Engineer: The target is SPIN-DOC-like zinc-finger domain-containing protein: MVLSKRRKVDTEGRIFQERWKNNYFFWEVGGKPVCLICSQQVAVAKEYNIKRHYETHAEKYGEYTGQLRTQKLNELASSLQKQQAVFSKCRDTHEG

The starting antibody Fv, numbered sequentially per chain and prefixed H: and L: (target residues go unprefixed), is: VH: QVQLVQSGAEVKKPGASVKVSCKASGYDITKSWMHWVRQAPGQGLEWIGKISPRRGRTHFNQKFEDRATLTVDRSTSTVYMELSSLRSEDTAVYYCAKSLGLSMGYWGQGTTVTVSS VL: DIQMTQSPSSLSASVGDRVTITCRTSGNIYNQLAWYQQKPGKAPKLLIYNADTLEDAVPSRFSGSGSGTDYTLTISSLQPEDFATYYCQHVYDYPFTFGGGTKVEIK

In silico complex, binder last:
Amino acid sequence: MVLSKRRKVDTEGRIFQERWKNNYFFWEVGGKPVCLICSQQVAVAKEYNIKRHYETHAEKYGEYTGQLRTQKLNELASSLQKQQAVFSKCRDTHEG
Amino acid sequence: QVQLVQSGAEVKKPGASVKVSCKASGYDITKSWMHWVRQAPGQGLEWIGKISPRRGRTHFNQKFEDRATLTVDRSTSTVYMELSSLRSEDTAVYYCAKSLGLSMGYWGQGTTVTVSS
Amino acid sequence: DIQMTQSPSSLSASVGDRVTITCRTSGNIYNQLAWYQQKPGKAPKLLIYNADTLEDAVPSRFSGSGSGTDYTLTISSLQPEDFATYYCQHVYDYPFTFGGGTKVEIK
């Protein structure tokens, strides 16, 4: 268990940042950053990793500005929540 | 190692057109937007517009929409900005800049365009 | 169009001073604001994006803050290489307008 340097690790890139939602179309799922565009999880919550992943989508999603970007974010987030609820329900049925 | 290299300085008469090139290296230009910005002598920065090199899709500051054209040659990784019906107030340094997230992270060296009567 | 009012237009400061530059917008830009540094004869350099996030390799003496229509760039201890002109820009919606600039000069 790592104790003595946890605050430095947490401040440098282990905490999901709210700005990543609108800026990069990311969401926090189970404490981990998940790309709303492709559903891929990024292993380490660091700005560099989130920004680098977004650059693979930046051409298409750079189209959305202003209110349209916020609307697209909400649309993608809603879709992810519905997918997570379905996966949880299906998994619980199999396991339970 | 993203690098944007622009064409050389231009001197033009009022009423002419100018076409400035911006050659990209160190990344795939089809993955991000290219912006154009100008700066008149002793003045601030003014956003002209942007292009998606993949699709040719453009968005302009309405001030320039009737006179500015943005194009791309994917085979040479080069984006072009053409400004027509030049006026003396179009004298400026013109920059290309690659998007990075929502902002402009990498800039060309600038191209001076002088419009003199 | 969202108007960007940057102040002051110029300032004089000494090495080691704390410098604060403000950018006020005519409408909410939801923290979609960038700060650039430009030295004479050079292209602008991105310092801060998303109002408060430092670009890679930018010294930690630079910081950004603000929300809504009011934003601030702070240099906590001015260094000789920081004498330049600074610009804010919103990237919320078209056109992506810049502030008028703030020239930081040596006293």

Analyst: All structures and binding effects here are computed, not measured.

Engineer: The first candidate has H:W33S and H:G101M. H:Trp33 touches Glu59, Gly62 and Glu63; H:Gly101's backbone hydrogen-bonds to Glu55. Would it lose grip?

Analyst: Yes, its predicted grip loosens greatly. No reliable structure emerges to show why.

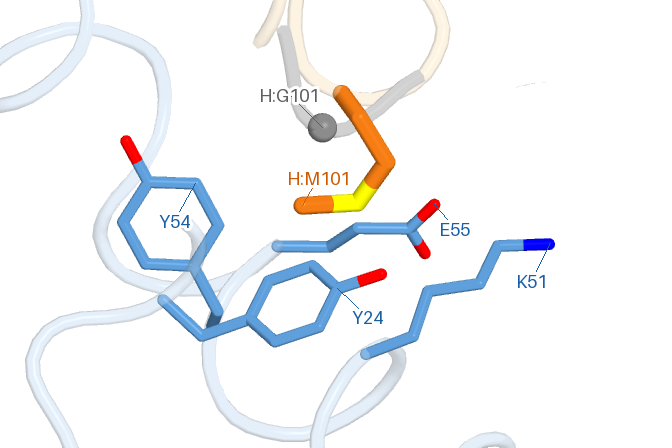
H:G101M is shown near Tyr24, Lys51, Tyr54 and Glu55, with the old residue gray, the new orange and the target blue. These views use one predicted model apiece and draw its polar contacts as dashes; the text follows the consensus of the predictions, so the two can differ.

Engineer: H:Ser52 hydrogen-bonds to Glu59; L:Tyr49 touches Glu47 and hydrogen-bonds to Lys51. With H:S52V and L:Y49L, does the binder hold differently?

Analyst: Yes, it loses much of its predicted hold. Its placement is uncertain, but losing both hydroxyls may matter.

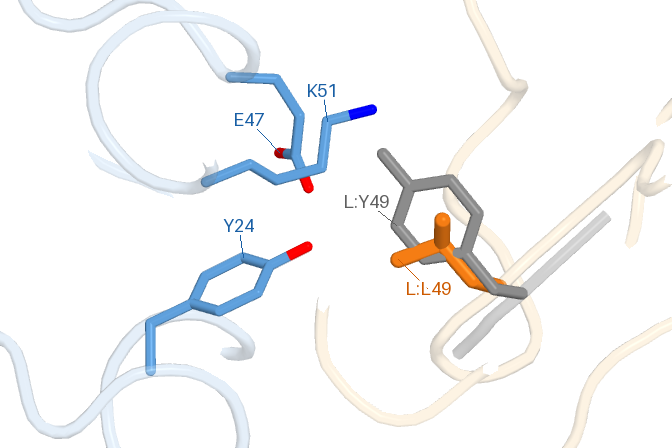
L:Y49L is shown near Tyr24, Glu47 and Lys51.

Engineer: H:W33D replaces the tryptophan on Glu59, and H:L100E a leucine against Lys51 and Glu55. Is this a weaker or stronger partner?

Analyst: Far weaker, by prediction, with no dependable structure. Target glutamates may repel the added acids.

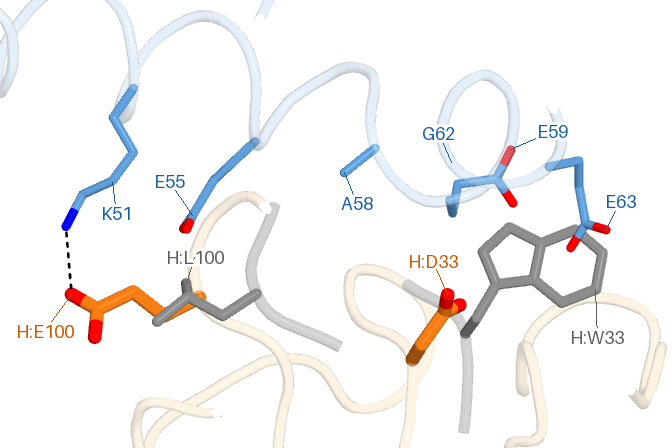
H:W33D and H:L100E appear with Lys51, Glu55, Glu59 and Glu63.

Engineer: H:Lys31 grazes Glu55, Ala58 and Glu59; H:Ser99 grazes Glu55. Would H:K31W with H:S99G loosen the grip?

Analyst: Yes, sharply, in the prediction. Tryptophan only brushes the glutamates, glycine makes no lasting contact, and packing elsewhere on Gly62, Lys51 and Thr65 is lost, suggesting shifted loops.

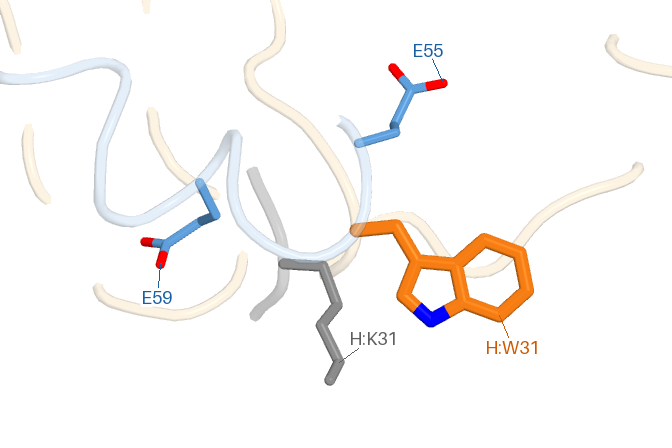
H:K31W is shown beside Glu55 and Glu59.

Engineer: H:S52D and L:D93Y replace hydrogen-bond partners of Glu59 and Thr65, respectively. Does the hold change?

Analyst: Yes, the predicted hold drops steeply. The geometry is unresolved, though aspartate could repel Glu59.

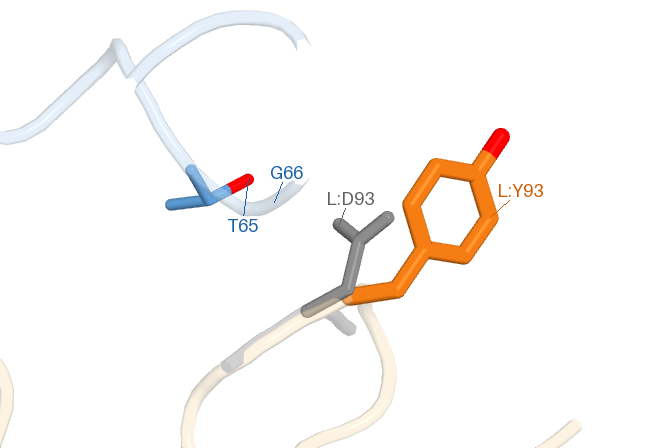
L:D93Y is shown beside Thr65 and Gly66.

Engineer: L:Thr53 rests on Glu47; L:Val91 has no stable target contact. Do L:T53I and L:V91T make a weaker or stronger partner?

Analyst: Stronger, by prediction, so both carry forward in the best design so far. Isoleucine still rests on Glu47 and L:Thr91 stays unengaged, so contacts don't explain the gain.

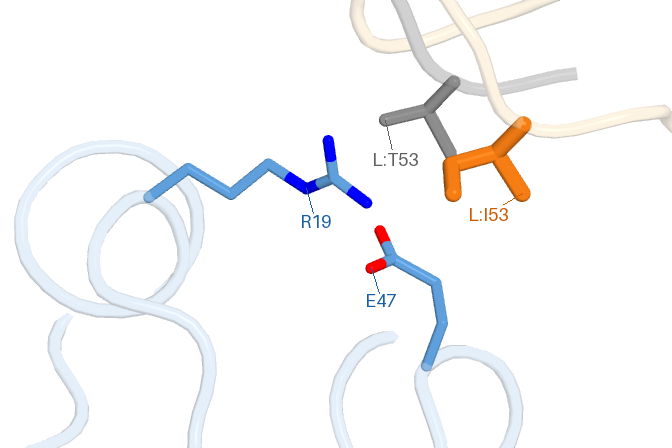
L:T53I appears with Arg19 and Glu47.

Engineer: Next come H:K31L, L:Q32N and the reversal L:I53T. The old residues respectively graze Glu59, hydrogen-bond to Asn22 and touch Glu47. Would the grip loosen?

Analyst: Yes, the predicted loss is large, without a trustworthy structure. The shorter asparagine might miss Asn22, but no swap is isolated.

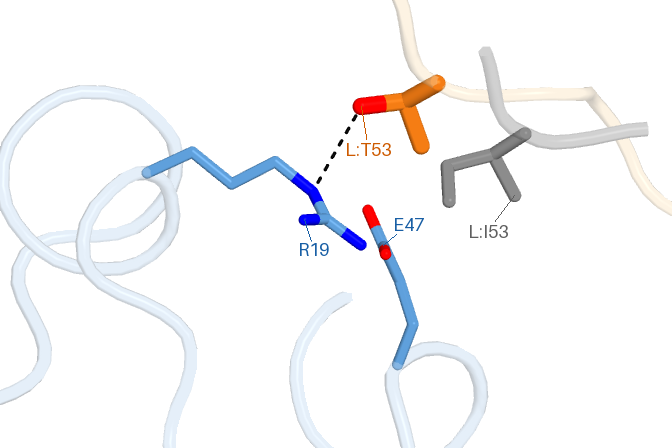
L:I53T appears with Arg19 and Glu47.

Engineer: H:S52V and H:G101F replace residues hydrogen-bonded to Glu59 and Glu55. Does the binder hold differently?

Analyst: Yes, far more weakly, as modelled. Valine touches Glu59 and phenylalanine lies against Lys51 and Glu55, but both hydrogen bonds vanish, as does H:Lys50's to Gly62. Nonpolar contact apparently doesn't compensate.

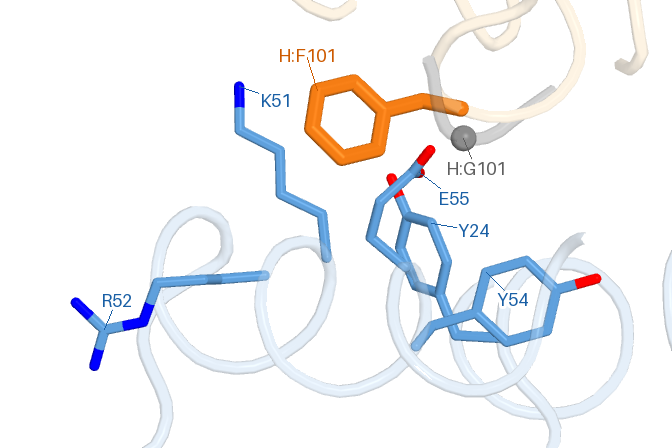
H:G101F is shown near Tyr24, Lys51, Tyr54 and Glu55.

Engineer: H:Arg57 forms a salt bridge with Glu63; L:Phe96 leans on Thr65. Is H:R57F with L:F96E weaker or stronger?

Analyst: Much weaker, by prediction. The new phenylalanine only skims Glu63, the glutamate disengages, and H:His59 loses its bond to Glu63. Giving up both charge pairing and packing probably hurts.

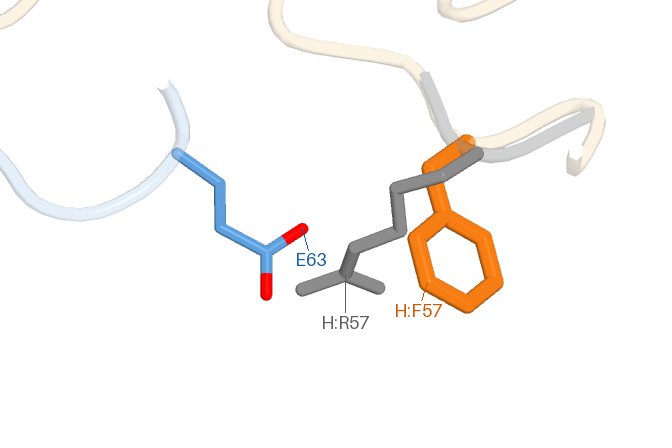
H:R57F is shown beside Glu63.

Engineer: H:Gly101 bonds to Glu55, L:Asn50 to Tyr24 and Glu47, and L:Asp52 pairs with Arg19. Would H:G101Y, L:N50D and L:D52Y cost grip?

Analyst: No, predicted grip stays about level, and they aren't kept. H:Tyr101 retains the backbone bond while adding packing, and L:Tyr52 touches Arg19. L:Asp50 takes over the Arg19 salt bridge but sits near negative Glu47, while L:Glu55 loses Lys51. Gains and losses may cancel.

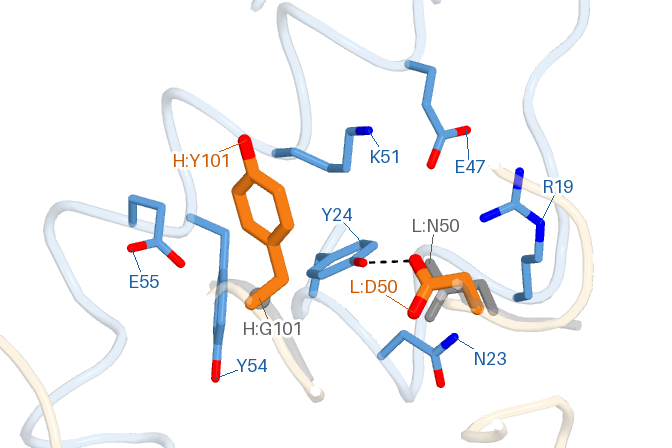
L:N50D and H:G101Y appear with Arg19, Tyr24, Glu47, Lys51 and Glu55.

Engineer: H:Ser99 grazes Glu55, and H:Leu100 rests against it. Do H:S99D and H:L100E alter the hold?

Analyst: Not really; the prediction is similar, and neither stays. H:Glu100's backbone bonds to Lys51, perhaps offsetting repulsion from Glu55 and the loss of H:Gly101's bond.

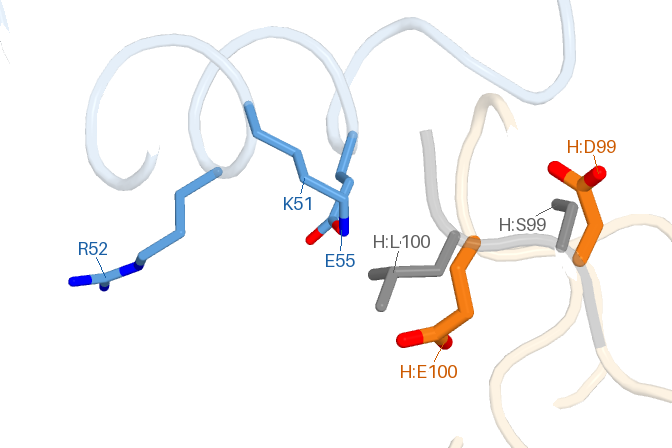
H:L100E and H:S99D appear with Lys51, Arg52 and Glu55.

Engineer: H:Ser52 bonds to Glu59; H:Arg55 forms salt bridges with Glu59 and Glu63. Is H:S52Q with H:R55M a weaker or stronger partner?

Analyst: Weaker, as computed. Glutamine bonds to Glu59's side chain and backbone, but methionine finds no steady partner. The lost salt bridges likely outweigh the extra bond.

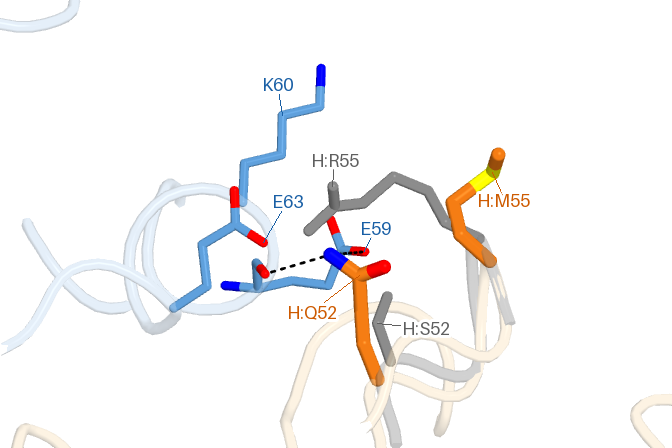
H:S52Q and H:R55M appear with Glu59, Lys60 and Glu63.

Engineer: H:W33Q and H:S52A change two residues that hydrogen-bond to Glu59 and press against it. Would the grip loosen?

Analyst: No, predicted grip tightens, and both join the best design so far. Glutamine keeps the bond to Glu59's backbone, and alanine keeps the packing. The backbones of H:Lys31, H:Arg54 and H:Arg55 gain bonds to Glu59, perhaps because smaller side chains let it settle closer.

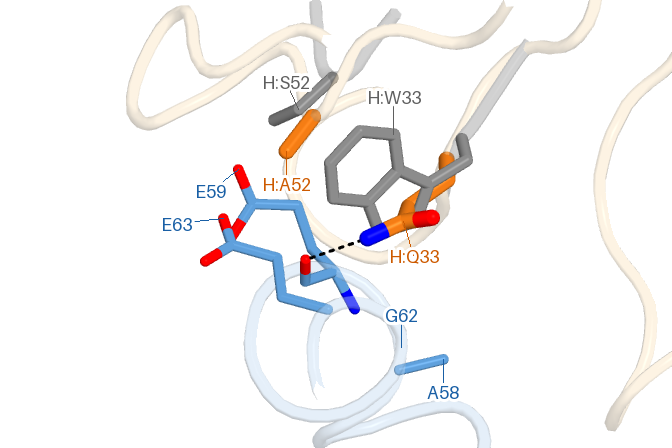
H:W33Q and H:S52A appear with Ala58, Glu59, Gly62 and Glu63.

Engineer: H:Leu102 touches Asn23, L:Tyr49 bonds to Lys51, and L:Asp93 to Thr65. With H:L102M, L:Y49E and L:D93H, is the hold different?

Analyst: Not really, by prediction, so none carries forward. Methionine reaches Gly62 and Arg69, and glutamate pairs with Lys51, possibly balancing histidine's faint contact with Thr65.

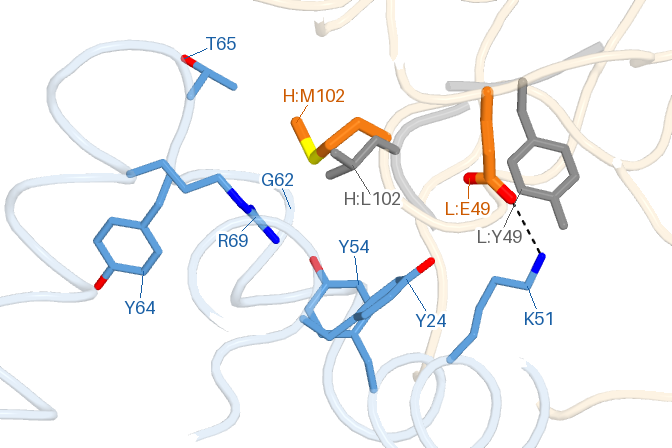
H:L102M and L:Y49E appear with Lys51, Gly62 and Arg69.

Engineer: H:Pro53 skims Glu59; H:Gly101 bonds to Glu55. Is H:P53T with H:G101V weaker or stronger?

Analyst: Weaker, the prediction says. Threonine still skims Glu59. Valine nestles among Asn23, Tyr24, Lys51 and Tyr54, but Glu55 loses that bond, H:Lys98's salt bridge and H:Leu100's packing, probably the greater cost.

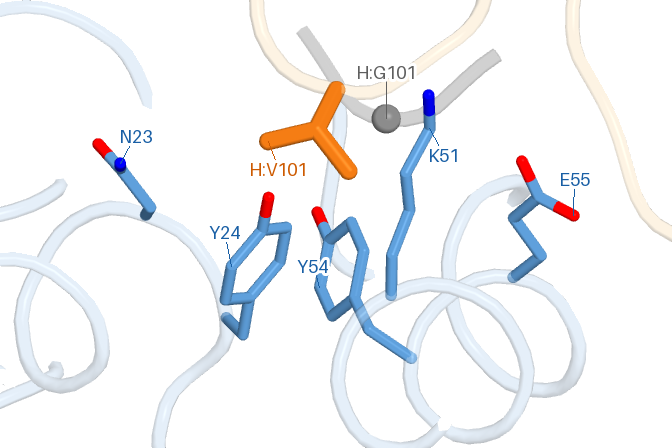
H:G101V is shown near Asn23, Tyr24, Lys51, Tyr54 and Glu55.

Engineer: H:Lys31 and H:Gln33 bond to Glu59's backbone, and H:Gly101 to Glu55. Would H:K31L, H:Q33W and H:G101V loosen the grip?

Analyst: Yes, greatly, as modelled. Tryptophan keeps its bond, but leucine only brushes Glu59, and valine trades Glu55 for Tyr24 and Tyr54. The recently gained backbone bonds to Glu59 disappear, suggesting crowding.

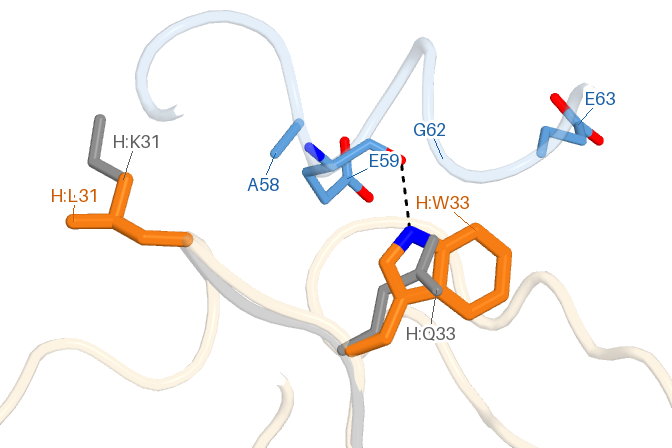
H:Q33W and H:K31L appear near Glu59 and Glu63, with the old binder overlaid on the new pose.

Engineer: H:Gln33 and H:Ala52 touch Glu59; L:Ile53 now grazes Arg19 and Glu47. Do H:Q33W, H:A52N and L:I53T change the hold?

Analyst: Yes, the predicted hold weakens. Tryptophan and asparagine bond to Glu59, and threonine to Arg19, yet the same backbone bonds vanish again. Side-chain bonds seem a poor substitute here.

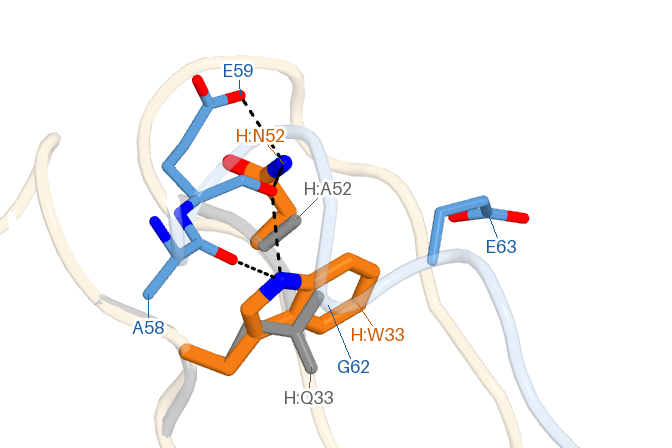
H:Q33W and H:A52N appear near Ala58 and Glu59, with the old binder overlaid on the new pose.

Engineer: H:Pro53 skims Glu59, H:Ser99 grazes Glu55, and L:Asn50 bonds to Tyr24. Do H:P53T, H:S99N and L:N50S make a weaker or stronger partner?

Analyst: Stronger, by prediction, and all are kept. Asparagine hydrogen-bonds to Glu55 and serine to Asn23, while threonine stays marginal. Asparagine's longer reach may help, though its contribution isn't isolated.

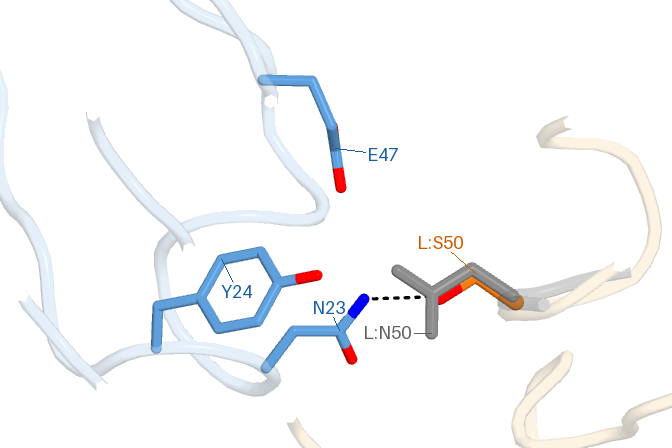
L:N50S is shown near Asn23, Tyr24 and Glu47.

Engineer: Which design is best overall?

Analyst: That one, predicted to bind far better than the start. It carries H:W33Q, H:S52A, H:P53T, H:S99N, L:N50S, L:T53I and L:V91T: VH: QVQLVQSGAEVKKPGASVKVSCKASGYDITKSQMHWVRQAPGQGLEWIGKIATRRGRTHFNQKFEDRATLTVDRSTSTVYMELSSLRSEDTAVYYCAKNLGLSMGYWGQGTTVTVSS VL: DIQMTQSPSSLSASVGDRVTITCRTSGNIYNQLAWYQQKPGKAPKLLIYSADILEDAVPSRFSGSGSGTDYTLTISSLQPEDFATYYCQHTYDYPFTFGGGTKVEIK

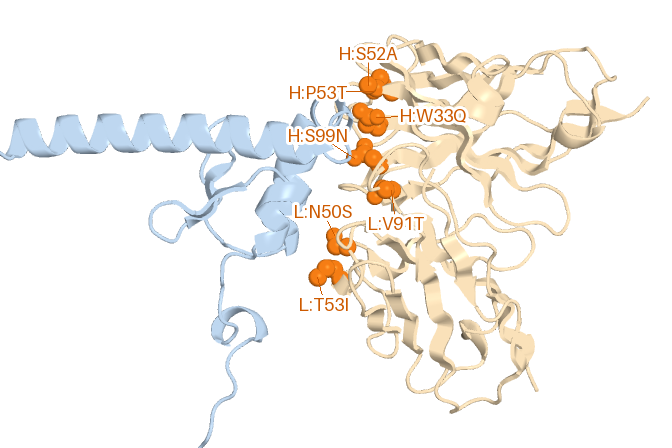
The final complex shows the target pale blue, the binder pale orange and the changed side chains as orange spheres.

Engineer: What does this target want from a binder?

Analyst: The predictions favor backbone hydrogen bonds and positive or polar side chains along its acidic helical surface. Glu59 suits H:Gln33, small H:Ala52 and positive H:Arg55, with H:Arg57 against Glu63. Glu55 suits H:Lys98, H:Asn99 and H:Gly101's backbone. On the light chain, L:Tyr49 and acidic L:Glu55 meet Lys51, polar L:Ser50 meets Asn23, and nonpolar L:Ile53 meets Arg19. L:Asp93 and its aromatic neighbors cover Thr65 and Gly66.

They disfavor removing those arginines, enlarging H:52, or filling H:101 at the expense of its Glu55 bond; tyrosine keeps that bond and is tolerated. Because every candidate combines swaps, these single-position preferences remain inferences.